Researcher: The target is a bacterial cupin type-2 domain-containing protein: MKHVDYKSVKFEPFEGADARGAGIRWLIGDKDGAENFAMRMIEIDPGGYSPCHSHKSEHEVFVWRGKGELRLEGSNHPLLPGTAVFVPGEVLHQFVNVSESEKLEFICVVPIKKP

The starting binder is an antibody Fv, with heavy (HC) and light (LC) variable domains: VH: QVQLVQSGAEVKKPGSSVKVSCKASGGSIRTLSIGWVRQAPGQGLEWVGSVLDILEVYNYARKFQGRVTITADKSSNIAYMELTSLRFEDTAVYYCARVHILMDPKEGNPPYIYMDVWGQGTTVTVSS VL: QSALTQPPSASGSPGQSVTISCTGTYNGVERYDPDSWYQQHAGKVPKLMIFEVSKRPSGVPDRFSGSKSGNTASLTVSGLQAEDEADYYCSSYASGGSNVVFGGGTKLTVL

The two are predicted to dock like this:
Amino acid sequence: MKHVDYKSVKFEPFEGADARGAGIRWLIGDKDGAENFAMRMIEIDPGGYSPCHSHKSEHEVFVWRGKGELRLEGSNHPLLPGTAVFVPGEVLHQFVNVSESEKLEFICVVPIKKP
Amino acid sequence: QVQLVQSGAEVKKPGSSVKVSCKASGGSIRTLSIGWVRQAPGQGLEWVGSVLDILEVYNYARKFQGRVTITADKSSNIAYMELTSLRFEDTAVYYCARVHILMDPKEGNPPYIYMDVWGQGTTVTVSS
Amino acid sequence: QSALTQPPSASGSPGQSVTISCTGTYNGVERYDPDSWYQQHAGKVPKLMIFEVSKRPSGVPDRFSGSKSGNTASLTVSGLQAEDEADYYCSSYASGGSNVVFGGGTKLTVL
């Protein structure tokens, strides 16, 4: 069982991953004994962006704070507090903070891959 | 300056496995996106797959799905590519490279992907 | 089946300009838009020459230029020199399970 304030979980900046002002906290995952899902908090400073990537696993996203934009191949979608997002597997995506003053924070849930 | 240095040449028999290493300096393997590209003798460049360790993202070209495993070890700062069930046609030079993927902010434009830093290559020969 | 089509060879005399084309195909599911170029001398590792269609990495001479029209990218080598003799590969992001595709390569010969 794990019960933590998310701000106490290590923040890892995306330095070197073609990101700006952004990083990740692995809130709950396989290191905690979770078998099926990992929960991450993504935090992006004003004017920042996450790494652009795709992978086989789907994402379930819930925007906690701030405002931003989800960029997909060929389309852009607004992100506001309370926005729920489903990103299918193998879809290239990037999260962008379009605010000049507010941090963008969202929960991202992905499946845990076993060896 | 990021540099990538690969393990030495390997001679393997059909049906065996090979594990090629790619050691990074000047940057952390945790946050670098590392891709693998191979080149068979007299042939062109072929994408194998990639890893971005900090997000636990692993991508494999369809041709190699099921036979390739790409990993990163942040403690040693080394990325690995392992190819199993080797065939004669797997004979090639295997390169690791730092990968960049950038989304064009203009709607409708395709993303950009490129590799700016390359390892020296590892020759893998599959021979009876 | 080739996702990116390049001519197998190109040639020019010293001081001239040569343009190598790379055309992405559409297979009904994926569309390929080439955006990068690599130079490879015999026995050497590939070297990034052009990225984001037209940008040059530091240390690449400005006589190498890139452009795109529709789904066709072009690499132009002006003021051709003997050292430009090499294989040139274009590449593109690929959706649908693969991240990168390369063209078949163009052998540039300096006459």

Where do they meet?

Modeller: The structures are computed, and every verdict on binding is a prediction from a modelled interface, not a measurement. Numbering runs sequentially along each chain, without an antibody scheme.

HC CDR1 lies along the target's Glu12 to Ala17 stretch. HC CDR2 covers a largely hydrophobic and aromatic patch that includes target Phe14, Ile24, Trp26, Pro51 and His53. HC CDR3 reaches target Asp18, Cys52, Leu92 and the Arg71 to Asn76 segment, where LC Tyr93 also hydrogen-bonds to target Glu73.

Researcher: Take HC Arg30 to Leu with HC Glu107 to Asp. The arginine forms a salt bridge with target Glu12; the glutamate rests against target Ser75 and Asn76, bonding to the latter's backbone. Is binding tightened or loosened?

Modeller: Greatly loosened, by the look of the prediction. HC Asp107 still hydrogen-bonds to target Asn76, and HC Tyr58 picks up target Lys113, but HC Leu30 has no steady partner. Losing the polar link to Glu12 is a plausible cost, though the swaps aren't separated.

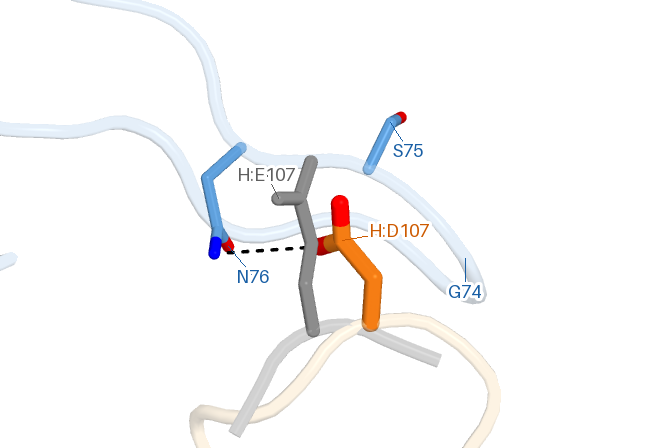
HC Glu107 to Asp, with the old side chain gray, the new one orange, and target Gly74, Ser75 and Asn76 blue. The close-ups each come from a single predicted structure, whose polar contacts are dashed; only those that persist from model to model count as bonds in the text.

Researcher: HC Leu55, in CDR2, sits against target Phe14, Pro51 and His53. Is HC Leu55 to Phe with HC Glu107 to Val a gain, a loss or neutral?

Modeller: A large predicted loss. The antibody can't be placed reliably, so its new contacts are unknown. The ring may be too bulky for the space leucine fills, and valine cannot make glutamate's side-chain hydrogen bond.

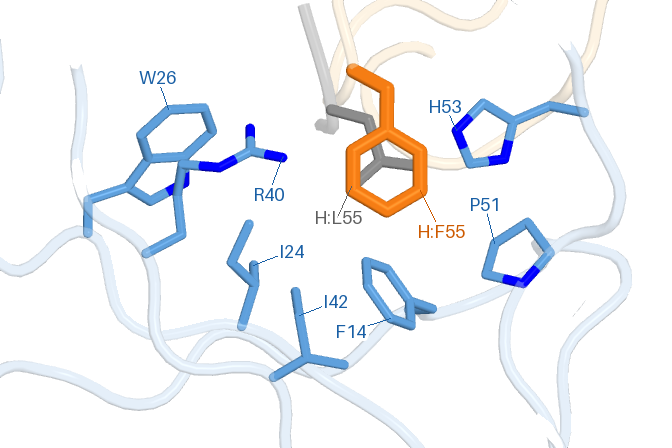
HC Leu55 to Phe among target Phe14, Trp26, Pro51 and His53.

Researcher: HC Leu52 only grazes target Ala17 and Pro51, while HC Ile101, in CDR3, lies against target Cys52 and Leu92. How does HC Leu52 to Ile with HC Ile101 to Asn look?

Modeller: Poor; predicted binding deteriorates. HC Ile52 just brushes target His53. HC Asn101 keeps Cys52 and bonds through its backbone to target Asp18, but loses Leu92. A polar amide probably suits that greasy neighbour less well.

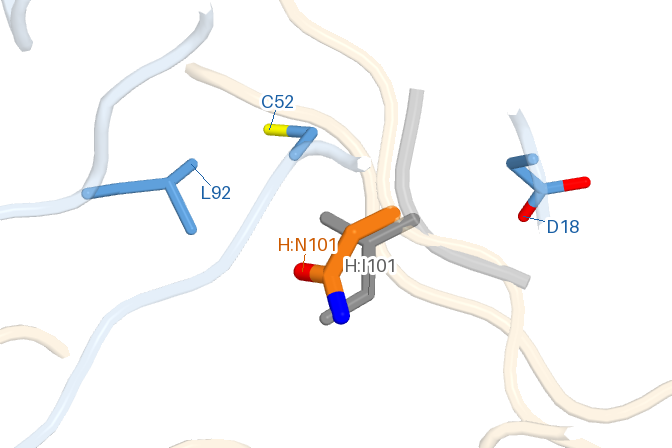
HC Ile101 to Asn beside target Asp18, Cys52 and Leu92.

Researcher: HC Met103, also in CDR3, contacts target Cys52, Arg71, Leu72, Leu92 and His93. Is binding lower or higher after HC Met103 to Leu with HC Glu107 to Gln?

Modeller: Neither; it is predicted to be essentially the same, and the parent stays. Leucine keeps those neighbours and adds target Glu73. HC Gln107 makes no lasting contact, and LC Tyr93 loses its bond to Glu73. That suggests the HC Glu107 contacts are dispensable, unless the leucine compensates.

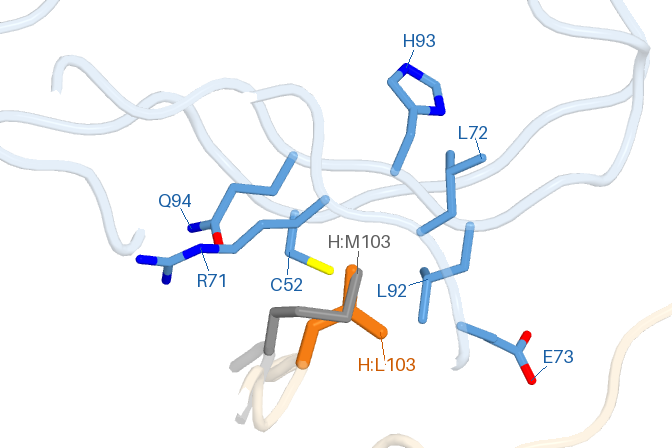
HC Met103 to Leu among target Cys52, Arg71, Leu72, Glu73, Leu92 and His93.

Researcher: HC Asn59 hydrogen-bonds to the backbone of target Ser54, and LC Gly97, in CDR3, skims target Glu90. Does HC Asn59 to Tyr with LC Gly97 to Glu leave affinity intact?

Modeller: No, predicted affinity drops. The tyrosine touches and hydrogen-bonds to target Ser54 and His55, while the glutamate hardly reaches Glu90, so the contacts don't explain the drop. Repulsion between the two acids is one possibility.

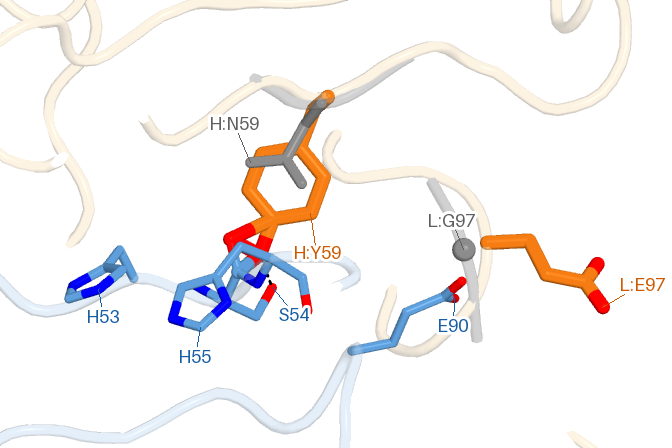
HC Asn59 to Tyr and LC Gly97 to Glu, with target His53, Ser54, His55 and Glu90.

Researcher: HC Ile54, in CDR2, nestles against target Glu12, Phe14 and Ile24, its backbone bonded to target Trp26. With HC Ile54 to Arg and LC Gly97 to Tyr, does binding tighten or loosen?

Modeller: It is predicted to loosen sharply, with no dependable binding arrangement. A long, charged side chain probably fits badly against Phe14 and Ile24, though replacing a flexible glycine could also disturb the LC loop.

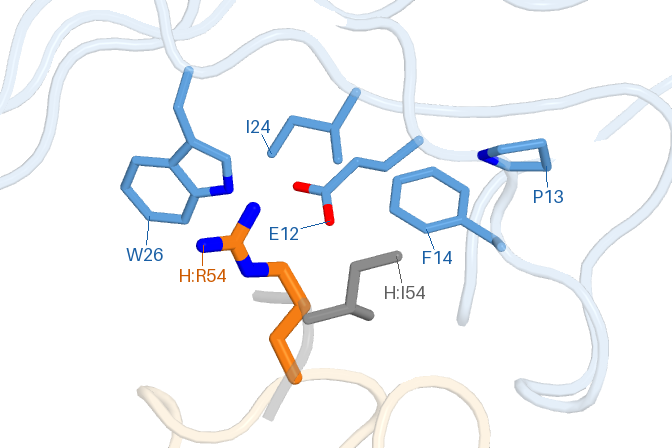
HC Ile54 to Arg, overlaid on the parent's pose, with target Glu12, Phe14, Ile24 and Trp26.

Researcher: HC His100, in CDR3, touches and hydrogen-bonds to target Asp18. Label HC Ile54 to Leu with HC His100 to Tyr as gain, loss or neutral.

Modeller: Loss, and a large one in the prediction. The pose is too uncertain to read. Leucine is still hydrophobic, so either its different branching matters or tyrosine serves Asp18 poorly, or both.

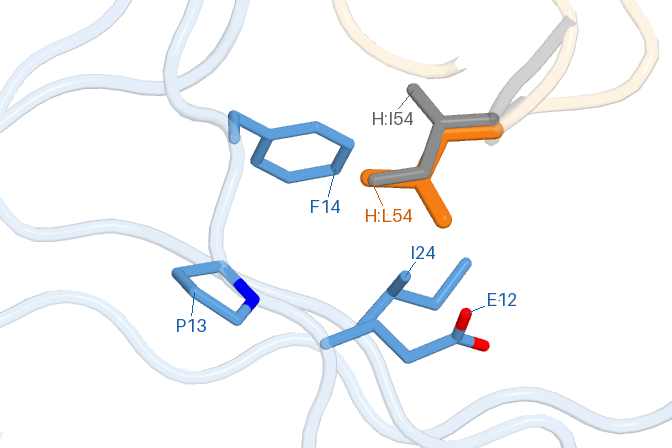
HC Ile54 to Leu beside target Glu12, Pro13, Phe14 and Ile24.

Researcher: How does HC Leu55 to Pro with HC Leu102 to Pro look? The first leucine sits on the target's Phe14 patch, the second against target Asp18.

Modeller: Very poor; computed binding deteriorates badly, and no convincing complex emerges. Proline shortens the side chain's reach and restricts the backbone, so it may distort either loop.

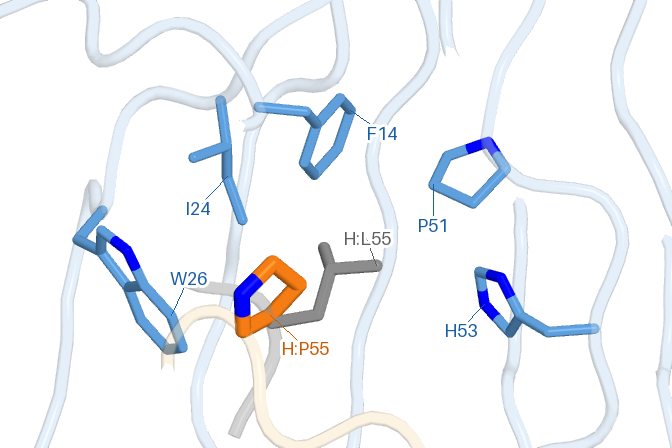
HC Leu55 to Pro near target Phe14, Pro51 and His53.

Researcher: Consider HC Ile54 to Phe with HC His100 to Asn, again changing the residues that meet target Phe14 and Asp18. Is binding lower or higher?

Modeller: Much lower, as modelled, with no trustworthy placement. The ring may crowd the patch, and asparagine may not reproduce histidine's bond to Asp18. Either could be responsible.

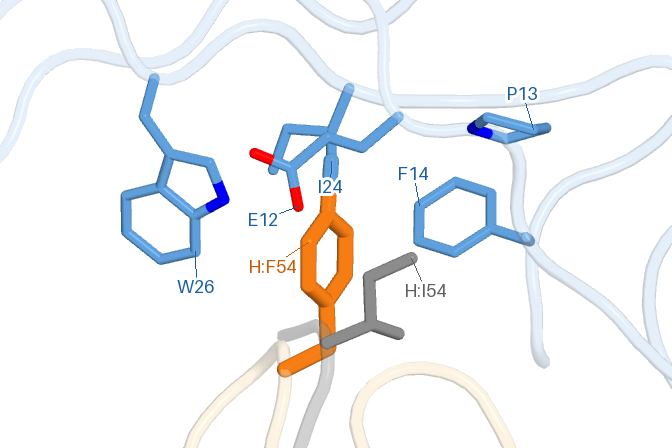
HC Ile54 to Phe beside target Glu12, Phe14, Ile24 and Trp26.

Researcher: Does HC Leu55 to Phe with HC Glu107 to Asp leave affinity intact? Those positions face the target's Phe14 patch and Asn76, respectively.

Modeller: No, expected affinity falls steeply, and the pose is unresolved. HC Phe55 fares badly whether or not HC position 107 stays acidic, which points toward the ring's bulk without isolating it.

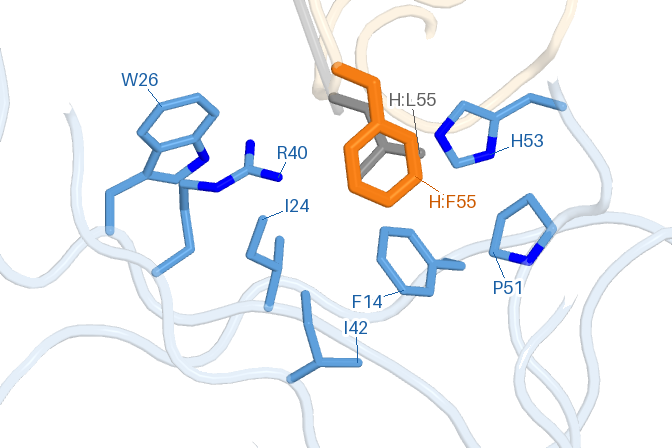
HC Leu55 to Phe with target Phe14, Ile24, Trp26, Pro51 and His53.

Researcher: Take HC Arg30 to Tyr with LC Glu30 to Lys. The arginine pairs with target Glu12; the glutamate, in LC CDR1, has no steady contact. Is binding tightened or loosened?

Modeller: Tightened, according to the prediction, and this variant becomes the parent. HC Tyr30 lies against Glu12 and hydrogen-bonds to it, while framework HC Lys74 gains a salt bridge to the same residue. LC Lys30 has no stable partner here, though its charge may suit the target's acidic residues. The fuller engagement of Glu12 is a likely contributor, but neither swap can take sole credit.

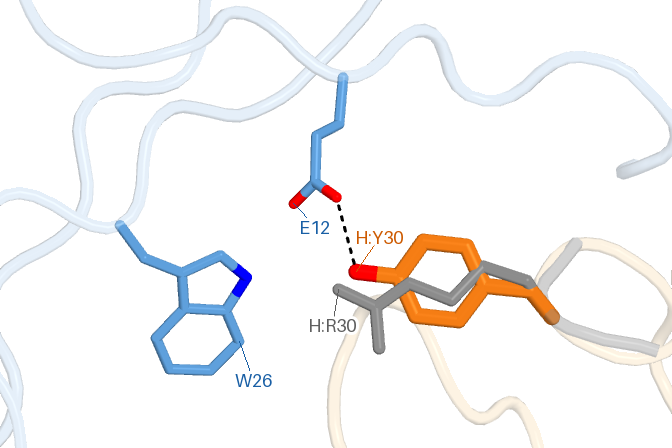
HC Arg30 to Tyr beside target Glu12 and Trp26.

Researcher: In CDR3, the backbone of HC Pro105 bonds to target Asn76, and HC Pro111 touches target Leu92. Is HC Pro105 to Glu with HC Pro111 to Val a gain, a loss or neutral?

Modeller: A predicted gain, and both swaps carry forward. HC Glu105 forms a salt bridge with target Arg71, and HC Val111 meets target Glu73 and Leu92. Between them, HC Gly108 bonds backbone to backbone with target Gly74, and HC Asn109 bonds to the backbone of target Leu72 and Ser75. Removing the prolines may let the loop settle along this segment.

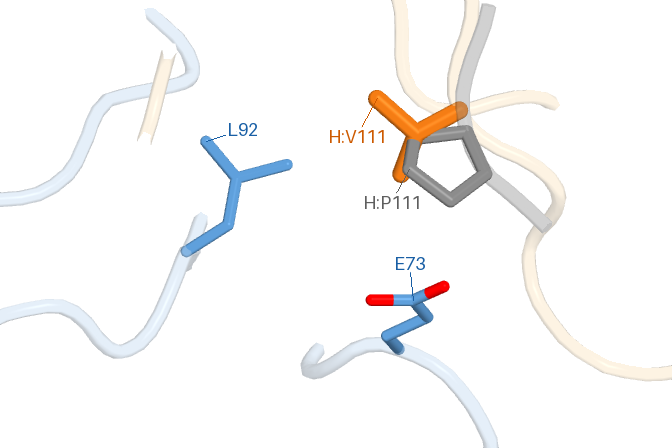
HC Pro111 to Val beside target Glu73 and Leu92.

Researcher: In this parent, HC Met103 contacts target Cys52, Arg71 and Leu72, and LC Ser95 brushes target Glu73. How does HC Met103 to Leu with LC Ser95 to Gly look?

Modeller: Poor; modelled binding weakens. Leucine adds target Leu92 and His93, while glycine has no steady contact, so the contacts offer little explanation. Since the same leucine appears in a neutral variant, glycine may be slackening LC CDR3, though the altered HC loop could now prefer methionine.

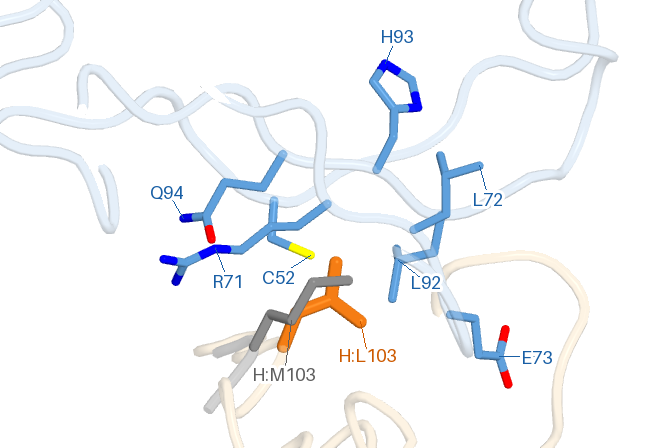
HC Met103 to Leu with target Cys52, Arg71, Leu72, Leu92 and His93.

Researcher: Neither HC Ser33, in CDR1, nor HC Pro110, in CDR3, consistently touches the target. Is binding lower or higher after HC Ser33 to Leu with HC Pro110 to Lys?

Modeller: Higher, as computed, making this the new parent. Neither new residue holds a contact either. Elsewhere, HC Asn59 regains its bond to target Ser54 and HC Met103 regains target His93, while LC Tyr93 loses its bond to target Glu73. The benefit is presumably indirect, perhaps through loop shape.

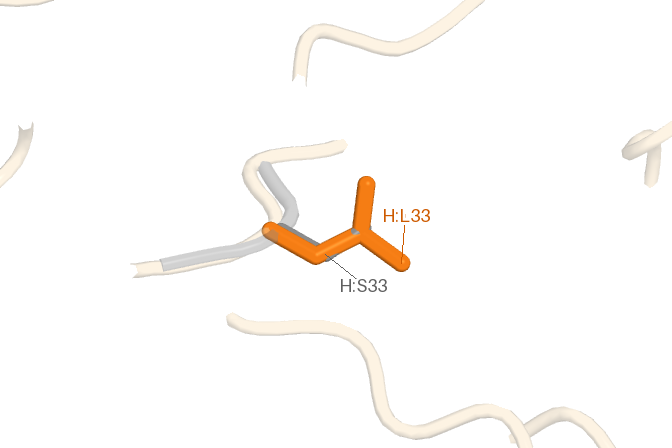
HC Ser33 to Leu, with no target residue near enough to draw.

Researcher: HC Leu55 still sits against target Phe14, Pro51 and His53, and HC Gly108 bonds to target Gly74. Does HC Leu55 to Arg with HC Gly108 to Leu leave affinity intact?

Modeller: No, predicted affinity drops heavily, and no reliable pose remains. Arginine would bring charge into a largely nonpolar patch, and leucine may not allow the backbone shape that glycine adopts.

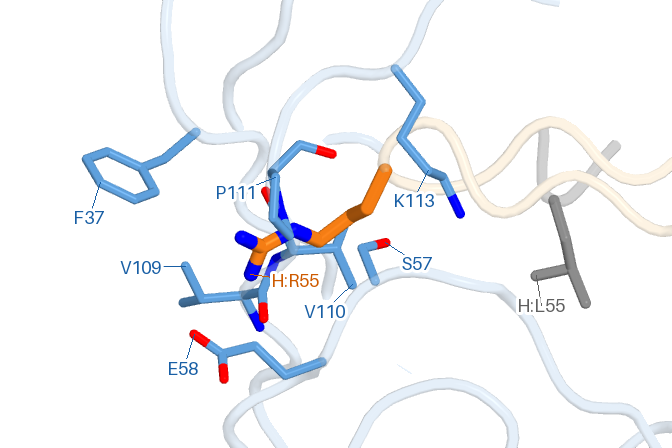
HC Leu55 to Arg, overlaid on the parent's pose, with target Phe37, Ser57, Glu58 and Lys113.

Researcher: Which design is best overall?

Modeller: The one carrying HC Arg30 to Tyr, Ser33 to Leu, Pro105 to Glu, Pro110 to Lys and Pro111 to Val, plus LC Glu30 to Lys. It is predicted to bind far better than the start, with a confidently modelled interface: VH: QVQLVQSGAEVKKPGSSVKVSCKASGGSIYTLLIGWVRQAPGQGLEWVGSVLDILEVYNYARKFQGRVTITADKSSNIAYMELTSLRFEDTAVYYCARVHILMDEKEGNKVYIYMDVWGQGTTVTVSS VL: QSALTQPPSASGSPGQSVTISCTGTYNGVKRYDPDSWYQQHAGKVPKLMIFEVSKRPSGVPDRFSGSKSGNTASLTVSGLQAEDEADYYCSSYASGGSNVVFGGGTKLTVL

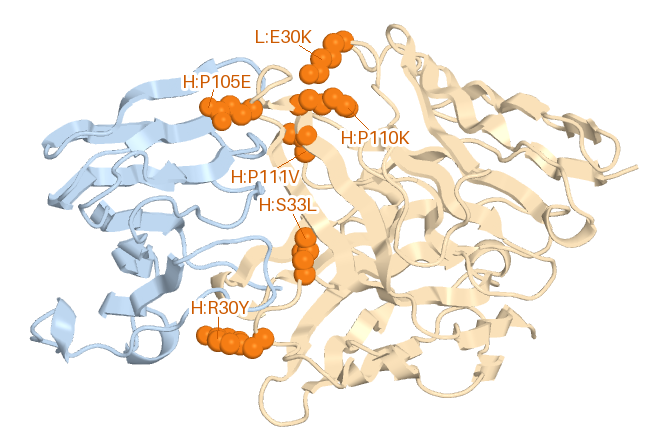
The whole final complex, with the target pale blue, the binder pale orange and the changed side chains as orange spheres.

Researcher: What does this target want from a binder?

Modeller: The predictions favor keeping aliphatic HC Ile54 and Leu55 on the patch around target Phe14, HC His100 bonded to target Asp18, and hydrophobic HC Ile101 and Met103 by target Cys52.

Around that core, they favor complementary partners for the target's charges: HC Tyr30 and Lys74 for Glu12, HC Glu105 for Arg71, and LC Lys30, which forms a salt bridge with Glu73 in the final complex. They also favor a less proline-rich HC CDR3, with Gly108 and Asn109 bonding to the target's backbone and Val111 against target Leu92.

They disfavor changing HC position 54 or 55, whether by adding a ring, a charge or even different branching, and they argue against a polar HC residue 101 or an HC residue 30 that abandons Glu12. Extra contacts alone don't ensure better predicted binding, and because the swaps come in pairs, each preference at a single position remains an inference.